The chemical problem at this site was how to cover exposed aromatic and aliphatic side chains, spread over strands and loops, while accommodating the charged residues and backbone polar groups among them. The target was a bacterial KOW domain-containing protein, and the binder was a nanobody. All structures and binding effects described here came from computational prediction, not from experiment.

Target sequence: MAPGALADSEVEDVLRRVDAAAVEPRPKLVFAVGQKVKIVDGPFRDFTGTVEEFNPERSRVKVSLSIFGRPVPVVLEPVQLEAA

Starting nanobody: QVQLQESGGGLVQAGGSLRLTCALSERIFRILAVGWFRQPPGKEREFVASLLWRLGTAHYTDSVKGRFTISRDNAENTLYLQMNSLKTEDTAVYYCAAEIRPRSGGPSSEIYWGQGTQVTVSS

A model of the two together, with the target as the first chain:
Amino acid sequence: MAPGALADSEVEDVLRRVDAAAVEPRPKLVFAVGQKVKIVDGPFRDFTGTVEEFNPERSRVKVSLSIFGRPVPVVLEPVQLEAA
Amino acid sequence: QVQLQESGGGLVQAGGSLRLTCALSERIFRILAVGWFRQPPGKEREFVASLLWRLGTAHYTDSVKGRFTISRDNAENTLYLQMNSLKTEDTAVYYCAAEIRPRSGGPSSEIYWGQGTQVTVSS
């Protein structure tokens, strides 16, 4: 049995109390070629795509979207994406 | 409520030109892309051209590159397909289409189709 697990109500309570002041640490976003991602910002918000290329030094992720069933590459920033 | 209406089809001789027009019936704030497809006699509907709505980037099937141009009128909610140097194999019913961003939490997208306009290219 893993010690230290919080009950769901305790986790919710902590989040509620910290949420107004807390800023999520800026973890280094890492995306792998072939990874499925969801777009969370911009004109393609709520679409999913597949990572074709990731350039962390330039904050650029090349993502293949499906538009009319056809692959369309777009270049996005890592902050516009989350793992699908 | 998205409705698309094509016009501009007709009979034209090989080598000629036509301009197809597609009117969208109302303001649409969630358009991802617009495009043209065609259905030749006895064949399945096939992709012709698309235009990313915000970016303006166009894509074409190989058989129409250099001859067809997709465009839109920013003010009028209108999509065009300029077809030059027409060939008999371009004979088809042409459909305009719009792919629209879903509401948050919904499916990826929805595609809306027009009713089609006939283009016939005679030799």

Numbering ran sequentially along each chain, with no antibody scheme. At the start, the binder's A33, F37, S50, A97, E99 and I111 surrounded target F68, its CDR2 lay against target P43, F44 and I67, and its framework F47 met target R70. Each round altered the incumbent, the best design so far.

Round 1 changed E to W at position 99 and I to A at position 100, both in CDR3. E99 had touched target I67 and F68 and hydrogen-bonded to the F68 backbone, while I100 had no stable contact. Predicted affinity decreased sharply, and the variant could not be placed reliably. Tryptophan may have been too bulky beside F68, though the alanine could also have contributed.

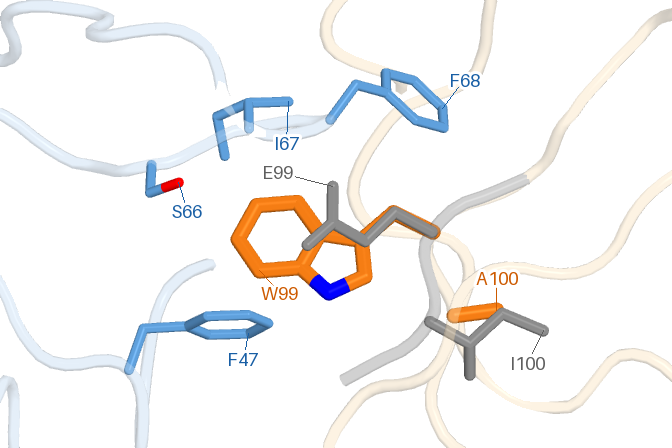
E to W at position 99 and I to A at position 100, overlaid on the earlier pose near target S66, I67 and F68, with old side chains gray, new ones orange and target residues blue. Each close-up shows one of several predicted models, with close polar atoms joined by dashes; the text goes by what most predictions agree on, which may be fewer bonds.

Round 2 changed L to D at position 32 in CDR1 and S to L at position 109 in CDR3. L32 had rested against target F47, and S109 had no lasting contact. Computed binding went down, with no dependable pose. A carboxylate was probably a poor partner for that aromatic surface.

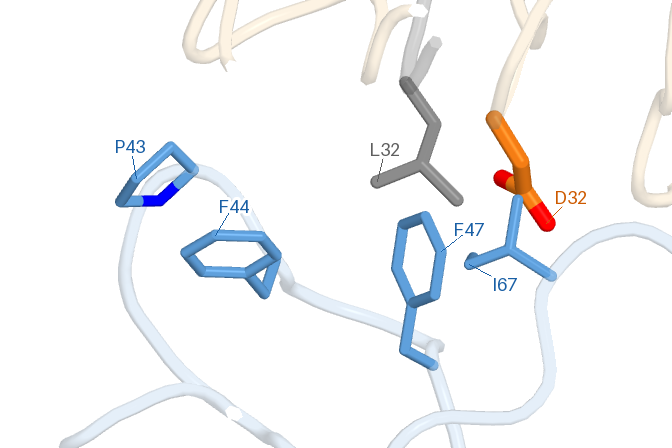
L to D at position 32, with target P43, F44, F47 and I67.

Round 3 changed I to L at position 100, where isoleucine had made no consistent contact. The variant was predicted to bind more tightly and became the incumbent. Leucine made no consistent contact either, but the pose shifted, bringing binder L52 onto target V72 and binder P102 onto target D46. The benefit seemed indirect, perhaps through the shape of CDR3.

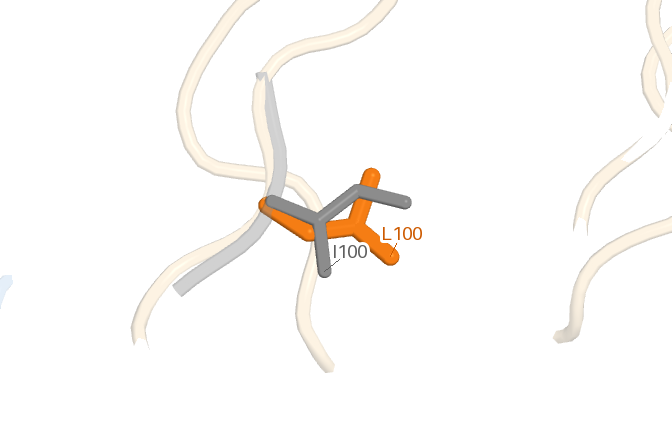
I to L at position 100, with the old binder overlaid on the new pose and no target residue near enough to draw.

Round 4 changed R to N at position 101, in CDR3, and S to F at position 109. In the incumbent, R101 lay against target R45 despite their like charges, and S109 touched target F47. Predicted affinity decreased. N101 only grazed target D46, F109 found no steady partner, and the pose moved, with binder L32 leaving target F44 and binder L52 trading target V72 for F47. Any relief of charge repulsion apparently failed to offset the rearrangement.

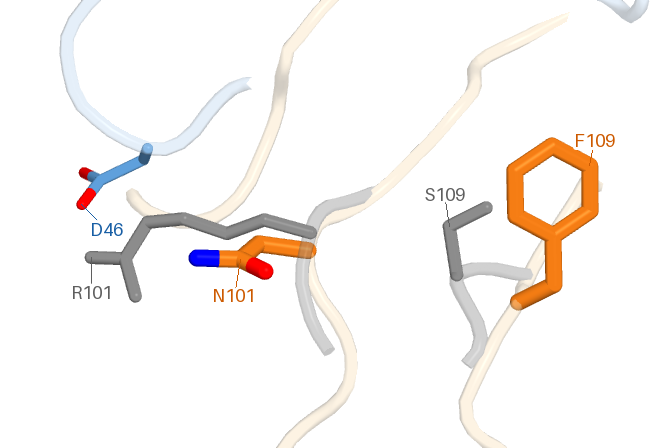
R to N at position 101 and S to F at position 109 near target D46, with the old binder overlaid on the new pose.

Round 5 changed L to Y at position 32 and E to Q at position 99. L32 had contacted target F44 and F47, while E99 had contacted target F47 and F68 and bonded to the F68 backbone. Computed binding went up substantially, and both substitutions were carried forward. Y32 kept both aromatic neighbors and added a hydrogen bond to the backbone of target R45. Q99 lay against target I67 and F68 and bonded to the backbones of S66 and F68. An amide can both donate and accept hydrogen bonds without burying a charge, which may have helped, but this round could not divide the credit.

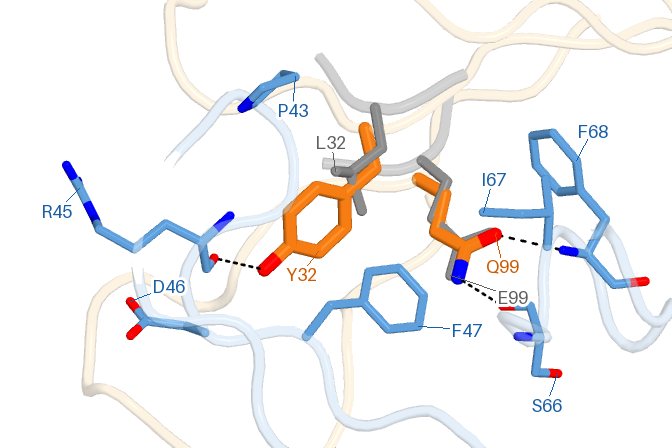
L to Y at position 32 and E to Q at position 99, with target R45, F47, S66, I67 and F68.

Round 6 changed R to I at position 54 in CDR2 and Q to V at position 99. R54 had touched target P43, and Q99 had bonded to the target's S66 and F68 backbone. The variant was expected to be a much weaker binder, and no trustworthy complex emerged. Valine's side chain cannot form hydrogen bonds, a plausible cause, although it was not tested alone.

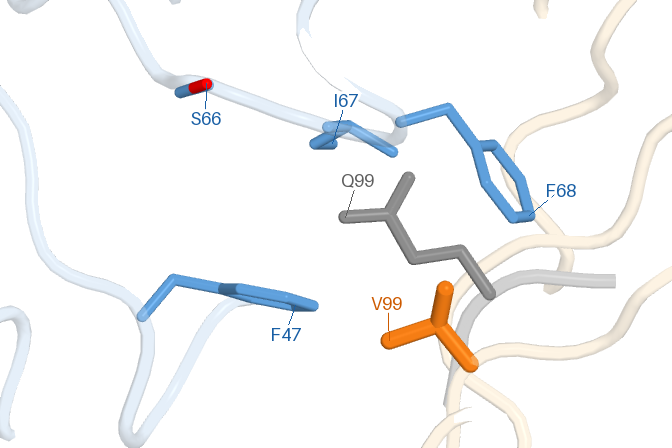
Q to V at position 99, with target F47, S66, I67 and F68.

Round 7 changed Y to N at position 32, where tyrosine had met target F44, F47 and the R45 backbone. Predicted affinity fell steeply. N32 retained only target F47, while binder R101 left target R45 and binder L52 left target V72. Asparagine was probably too short to cover both rings and reach the backbone.

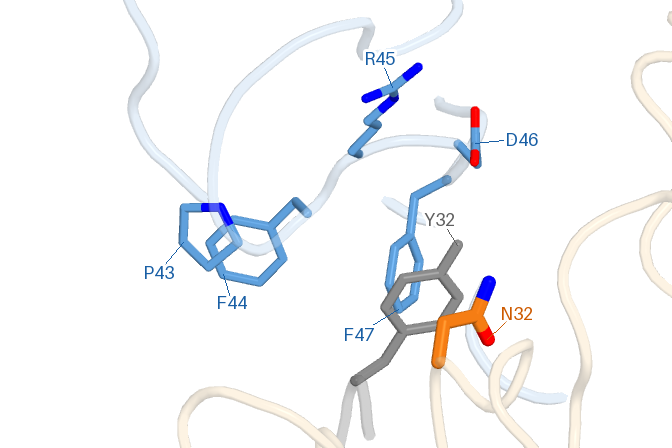
Y to N at position 32, with target F44, R45 and F47.

Round 8 changed R to A at position 54 and A to V at position 97 in CDR3. R54 had leaned on target P43, and A97 on target F68. The pair was predicted to bind more tightly and entered the incumbent. Both new residues kept those partners, binder A33 gained target F68, and binder Q99 lost target I67. Valine may have filled the space around F68 better, and P43 seemed not to need a long charged neighbor, but neither effect was isolated.

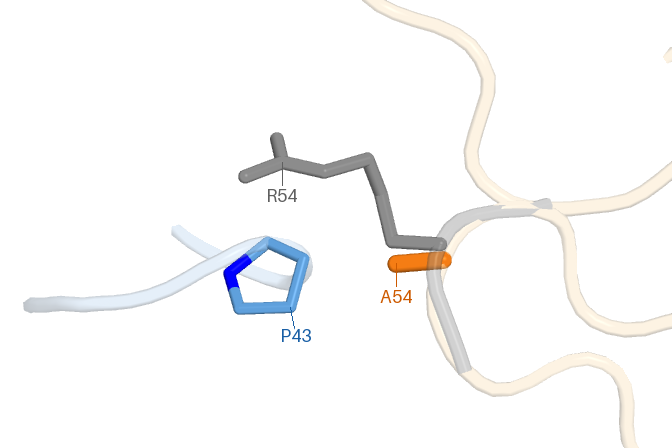
R to A at position 54, beside target P43.

Round 9 changed Y to H at position 32 and L to M at position 52 in CDR2. Y32 had engaged target F44, R45 and F47, and L52 had bridged target F44, I67 and V72. Computed binding dropped heavily, leaving the pose uncertain. Histidine's shorter reach or methionine's greater flexibility could each have loosened the fit around F44.

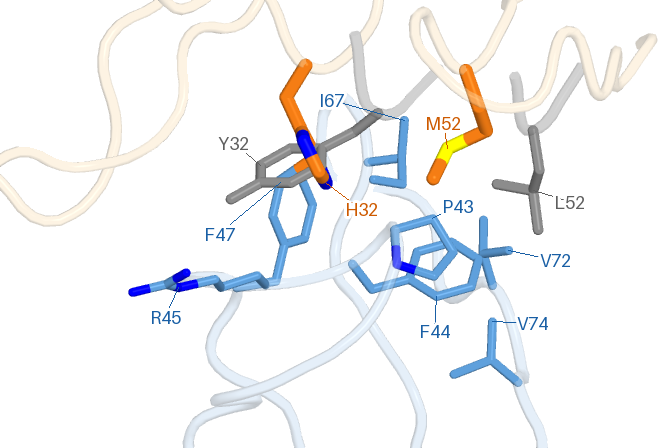
Y to H at position 32 and L to M at position 52, with target F44, R45, F47, I67 and V72.

Round 10 changed Y to L at position 32 and L to R at position 55 in CDR2. Both old residues had touched target F44, with Y32 also reaching F47 and the R45 backbone. The result was expected to be a far weaker binder. L32 contacted target F44, F47 and I67 but lacked the hydrogen bond, while R55 kept F44 and bonded to the backbone of target V75. That new bond apparently did not compensate.

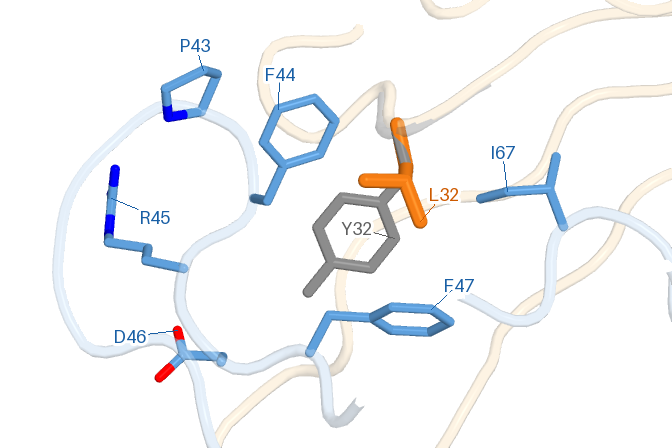
Y to L at position 32, with target F44, R45, F47 and I67.

Round 11 changed A to T at position 54 and R to N at position 101. A54 had touched target P43, and R101 had lain along target R45 and D46. Predicted affinity decreased greatly, with no credible placement. Arginine's contact with acidic D46 may have been worth its closeness to R45, or the branched threonine may have fitted badly.

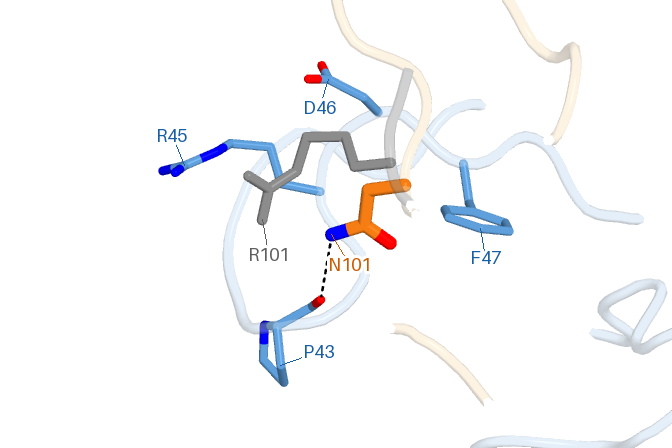
R to N at position 101, with target P43, R45, D46 and F47.

Round 12 changed I to L at position 28 in CDR1 and Y to N at position 32. I28 had no regular partner, whereas Y32 had spanned target F44, R45 and F47. The variant was predicted to bind much more weakly. L28 stayed out of contact and N32 kept only F47, so the asparagine was the likelier cause, as round 7 suggested.

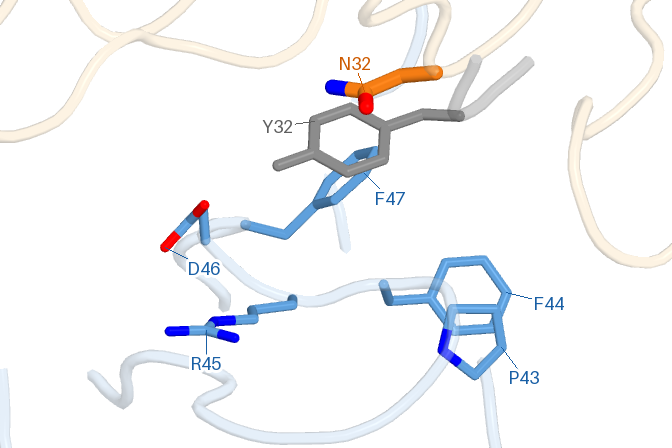
Y to N at position 32, near target F44, R45, D46 and F47.

Round 13 changed Y to G at position 32 and L to P at position 55. Y32 had covered target F44 and F47 and bonded to R45, and L55 had also covered F44. Computed binding went down a long way. G32 merely brushed the two rings and P55 had no steady contact, which probably left F44 poorly covered.

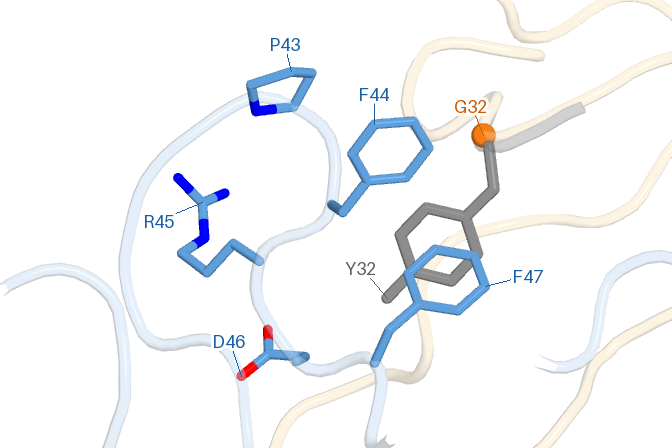
Y to G at position 32, with target F44, R45 and F47.

Round 14 changed G to R at position 35 in CDR1, where glycine had lightly touched target F68. Predicted affinity decreased sharply, and the complex could not be modelled with confidence. A long, charged side chain probably crowded the space that received F68.

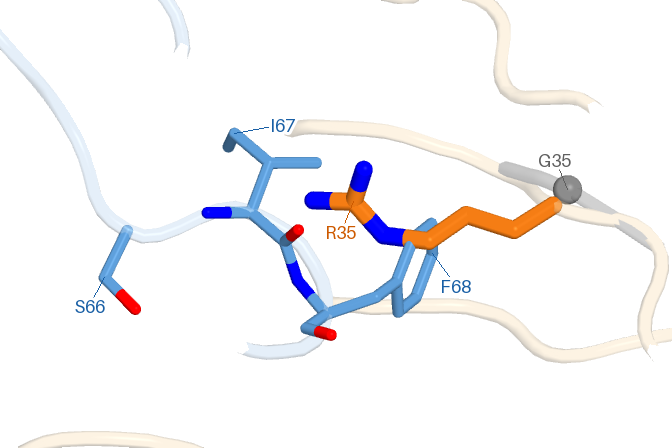
G to R at position 35, overlaid on the earlier pose beside target S66, I67 and F68.

Round 15 changed Y to N at position 32 and V to A at position 97. Y32 had contacted target F44, R45 and F47, and V97 had contacted target F68. The variant was expected to be a much weaker binder. A97 still reached F68, but N32 again held only F47. Asparagine alone had been costly before, so this said little about position 97.

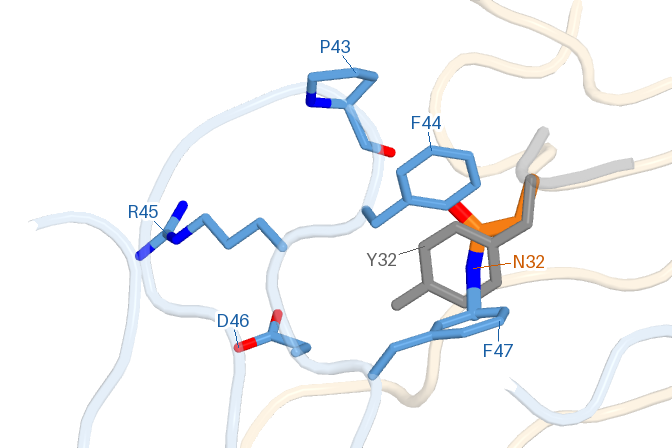
Y to N at position 32, among target P43, F44, R45 and F47.

Round 16 changed Y to D at position 32 and V to Y at position 97. The old residues had met target F44, R45 and F47, and target F68, respectively. Computed binding fell markedly, and no reliable pose was found. Aspartate brought charge to an aromatic patch, and tyrosine may have overfilled the space beside F68.

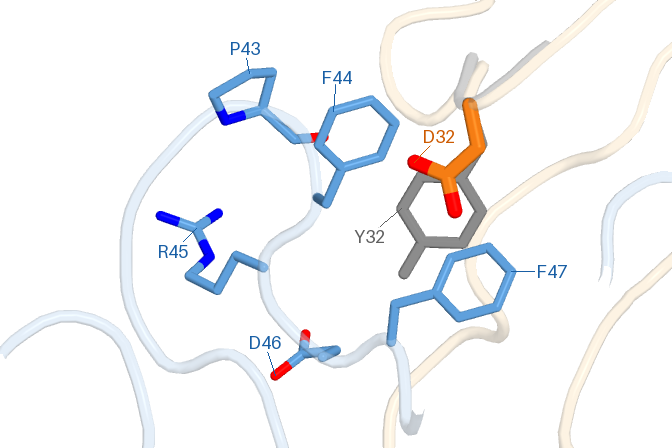
Y to D at position 32, overlaid on the earlier pose with target F44, R45 and F47.

Round 17 changed V to Y at position 34 in CDR1, where valine had only skimmed target F68. It was predicted to bind far more weakly. Y34 also only skimmed F68, but binder Y32 lost its bond to target R45 and binder A33 lost target I67. The larger ring may have displaced its CDR1 neighbors.

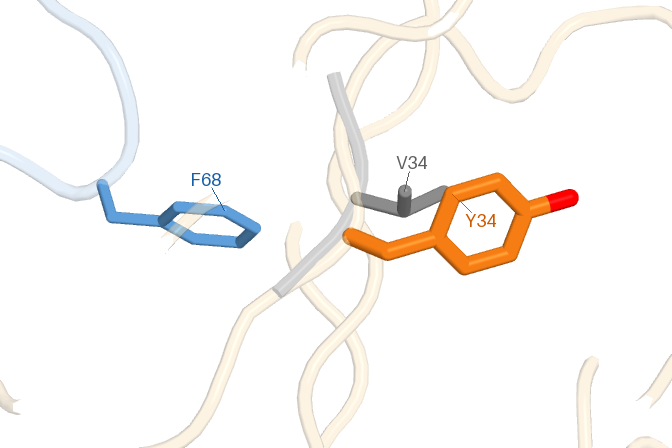
V to Y at position 34, near target F68.

Round 18 changed Y to F at position 32, removing the hydroxyl from a residue that had touched target F44 and F47 and bonded to the R45 backbone. Predicted affinity decreased greatly. F32 kept both rings and added target I67, but the hydrogen bond disappeared, and binder L52 lost target I67 and V72. A new bond from binder R101 to the target P43 backbone did not make up for this. The hydroxyl appeared to anchor the surrounding interface.

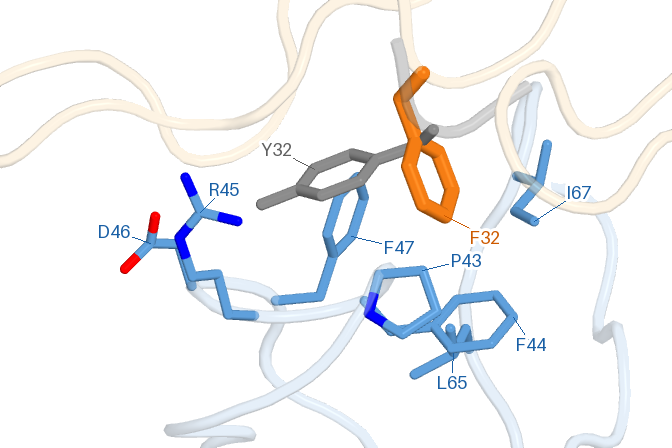
Y to F at position 32, with target F44, R45, F47, L65 and I67.

The best design overall was the incumbent from round 8, carrying Y32, A54, V97, Q99 and L100. It had a confidently modelled interface and was predicted to bind far more tightly than the starting nanobody.

Final nanobody: QVQLQESGGGLVQAGGSLRLTCALSERIFRIYAVGWFRQPPGKEREFVASLLWALGTAHYTDSVKGRFTISRDNAENTLYLQMNSLKTEDTAVYYCVAQLRPRSGGPSSEIYWGQGTQVTVSS

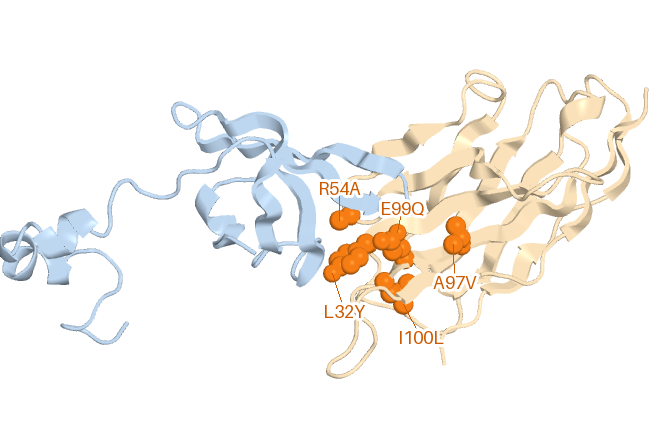
The final complex, with the target pale blue, the binder pale orange and side chains that differ from the start as orange spheres.

The predictions favored nonpolar cover of this target's phenylalanines, combined with well-placed hydrogen bonds to its backbone. The clearest preference was tyrosine at binder position 32, with its ring against target F44 and F47 and its hydroxyl apparently reaching R45. Target F68 was enclosed by binder A33, F37, S50, V97 and Q99, with the neutral glutamine bonding to the S66 and F68 backbone. Binder L52 and L55 supplied aliphatic cover for target F44, and a small alanine at position 54 sufficed beside target P43. Binder L100 helped without steady contact, and binder R101 was tolerated beside target R45 and D46.

The predictions argued against shortening position 32 or removing its hydroxyl, and against bulky residues at positions 34 and 35. Less certainly, since these came in pairs, they also disfavored a charge at 32, a large ring at 97, tryptophan or valine at 99, and asparagine at 101.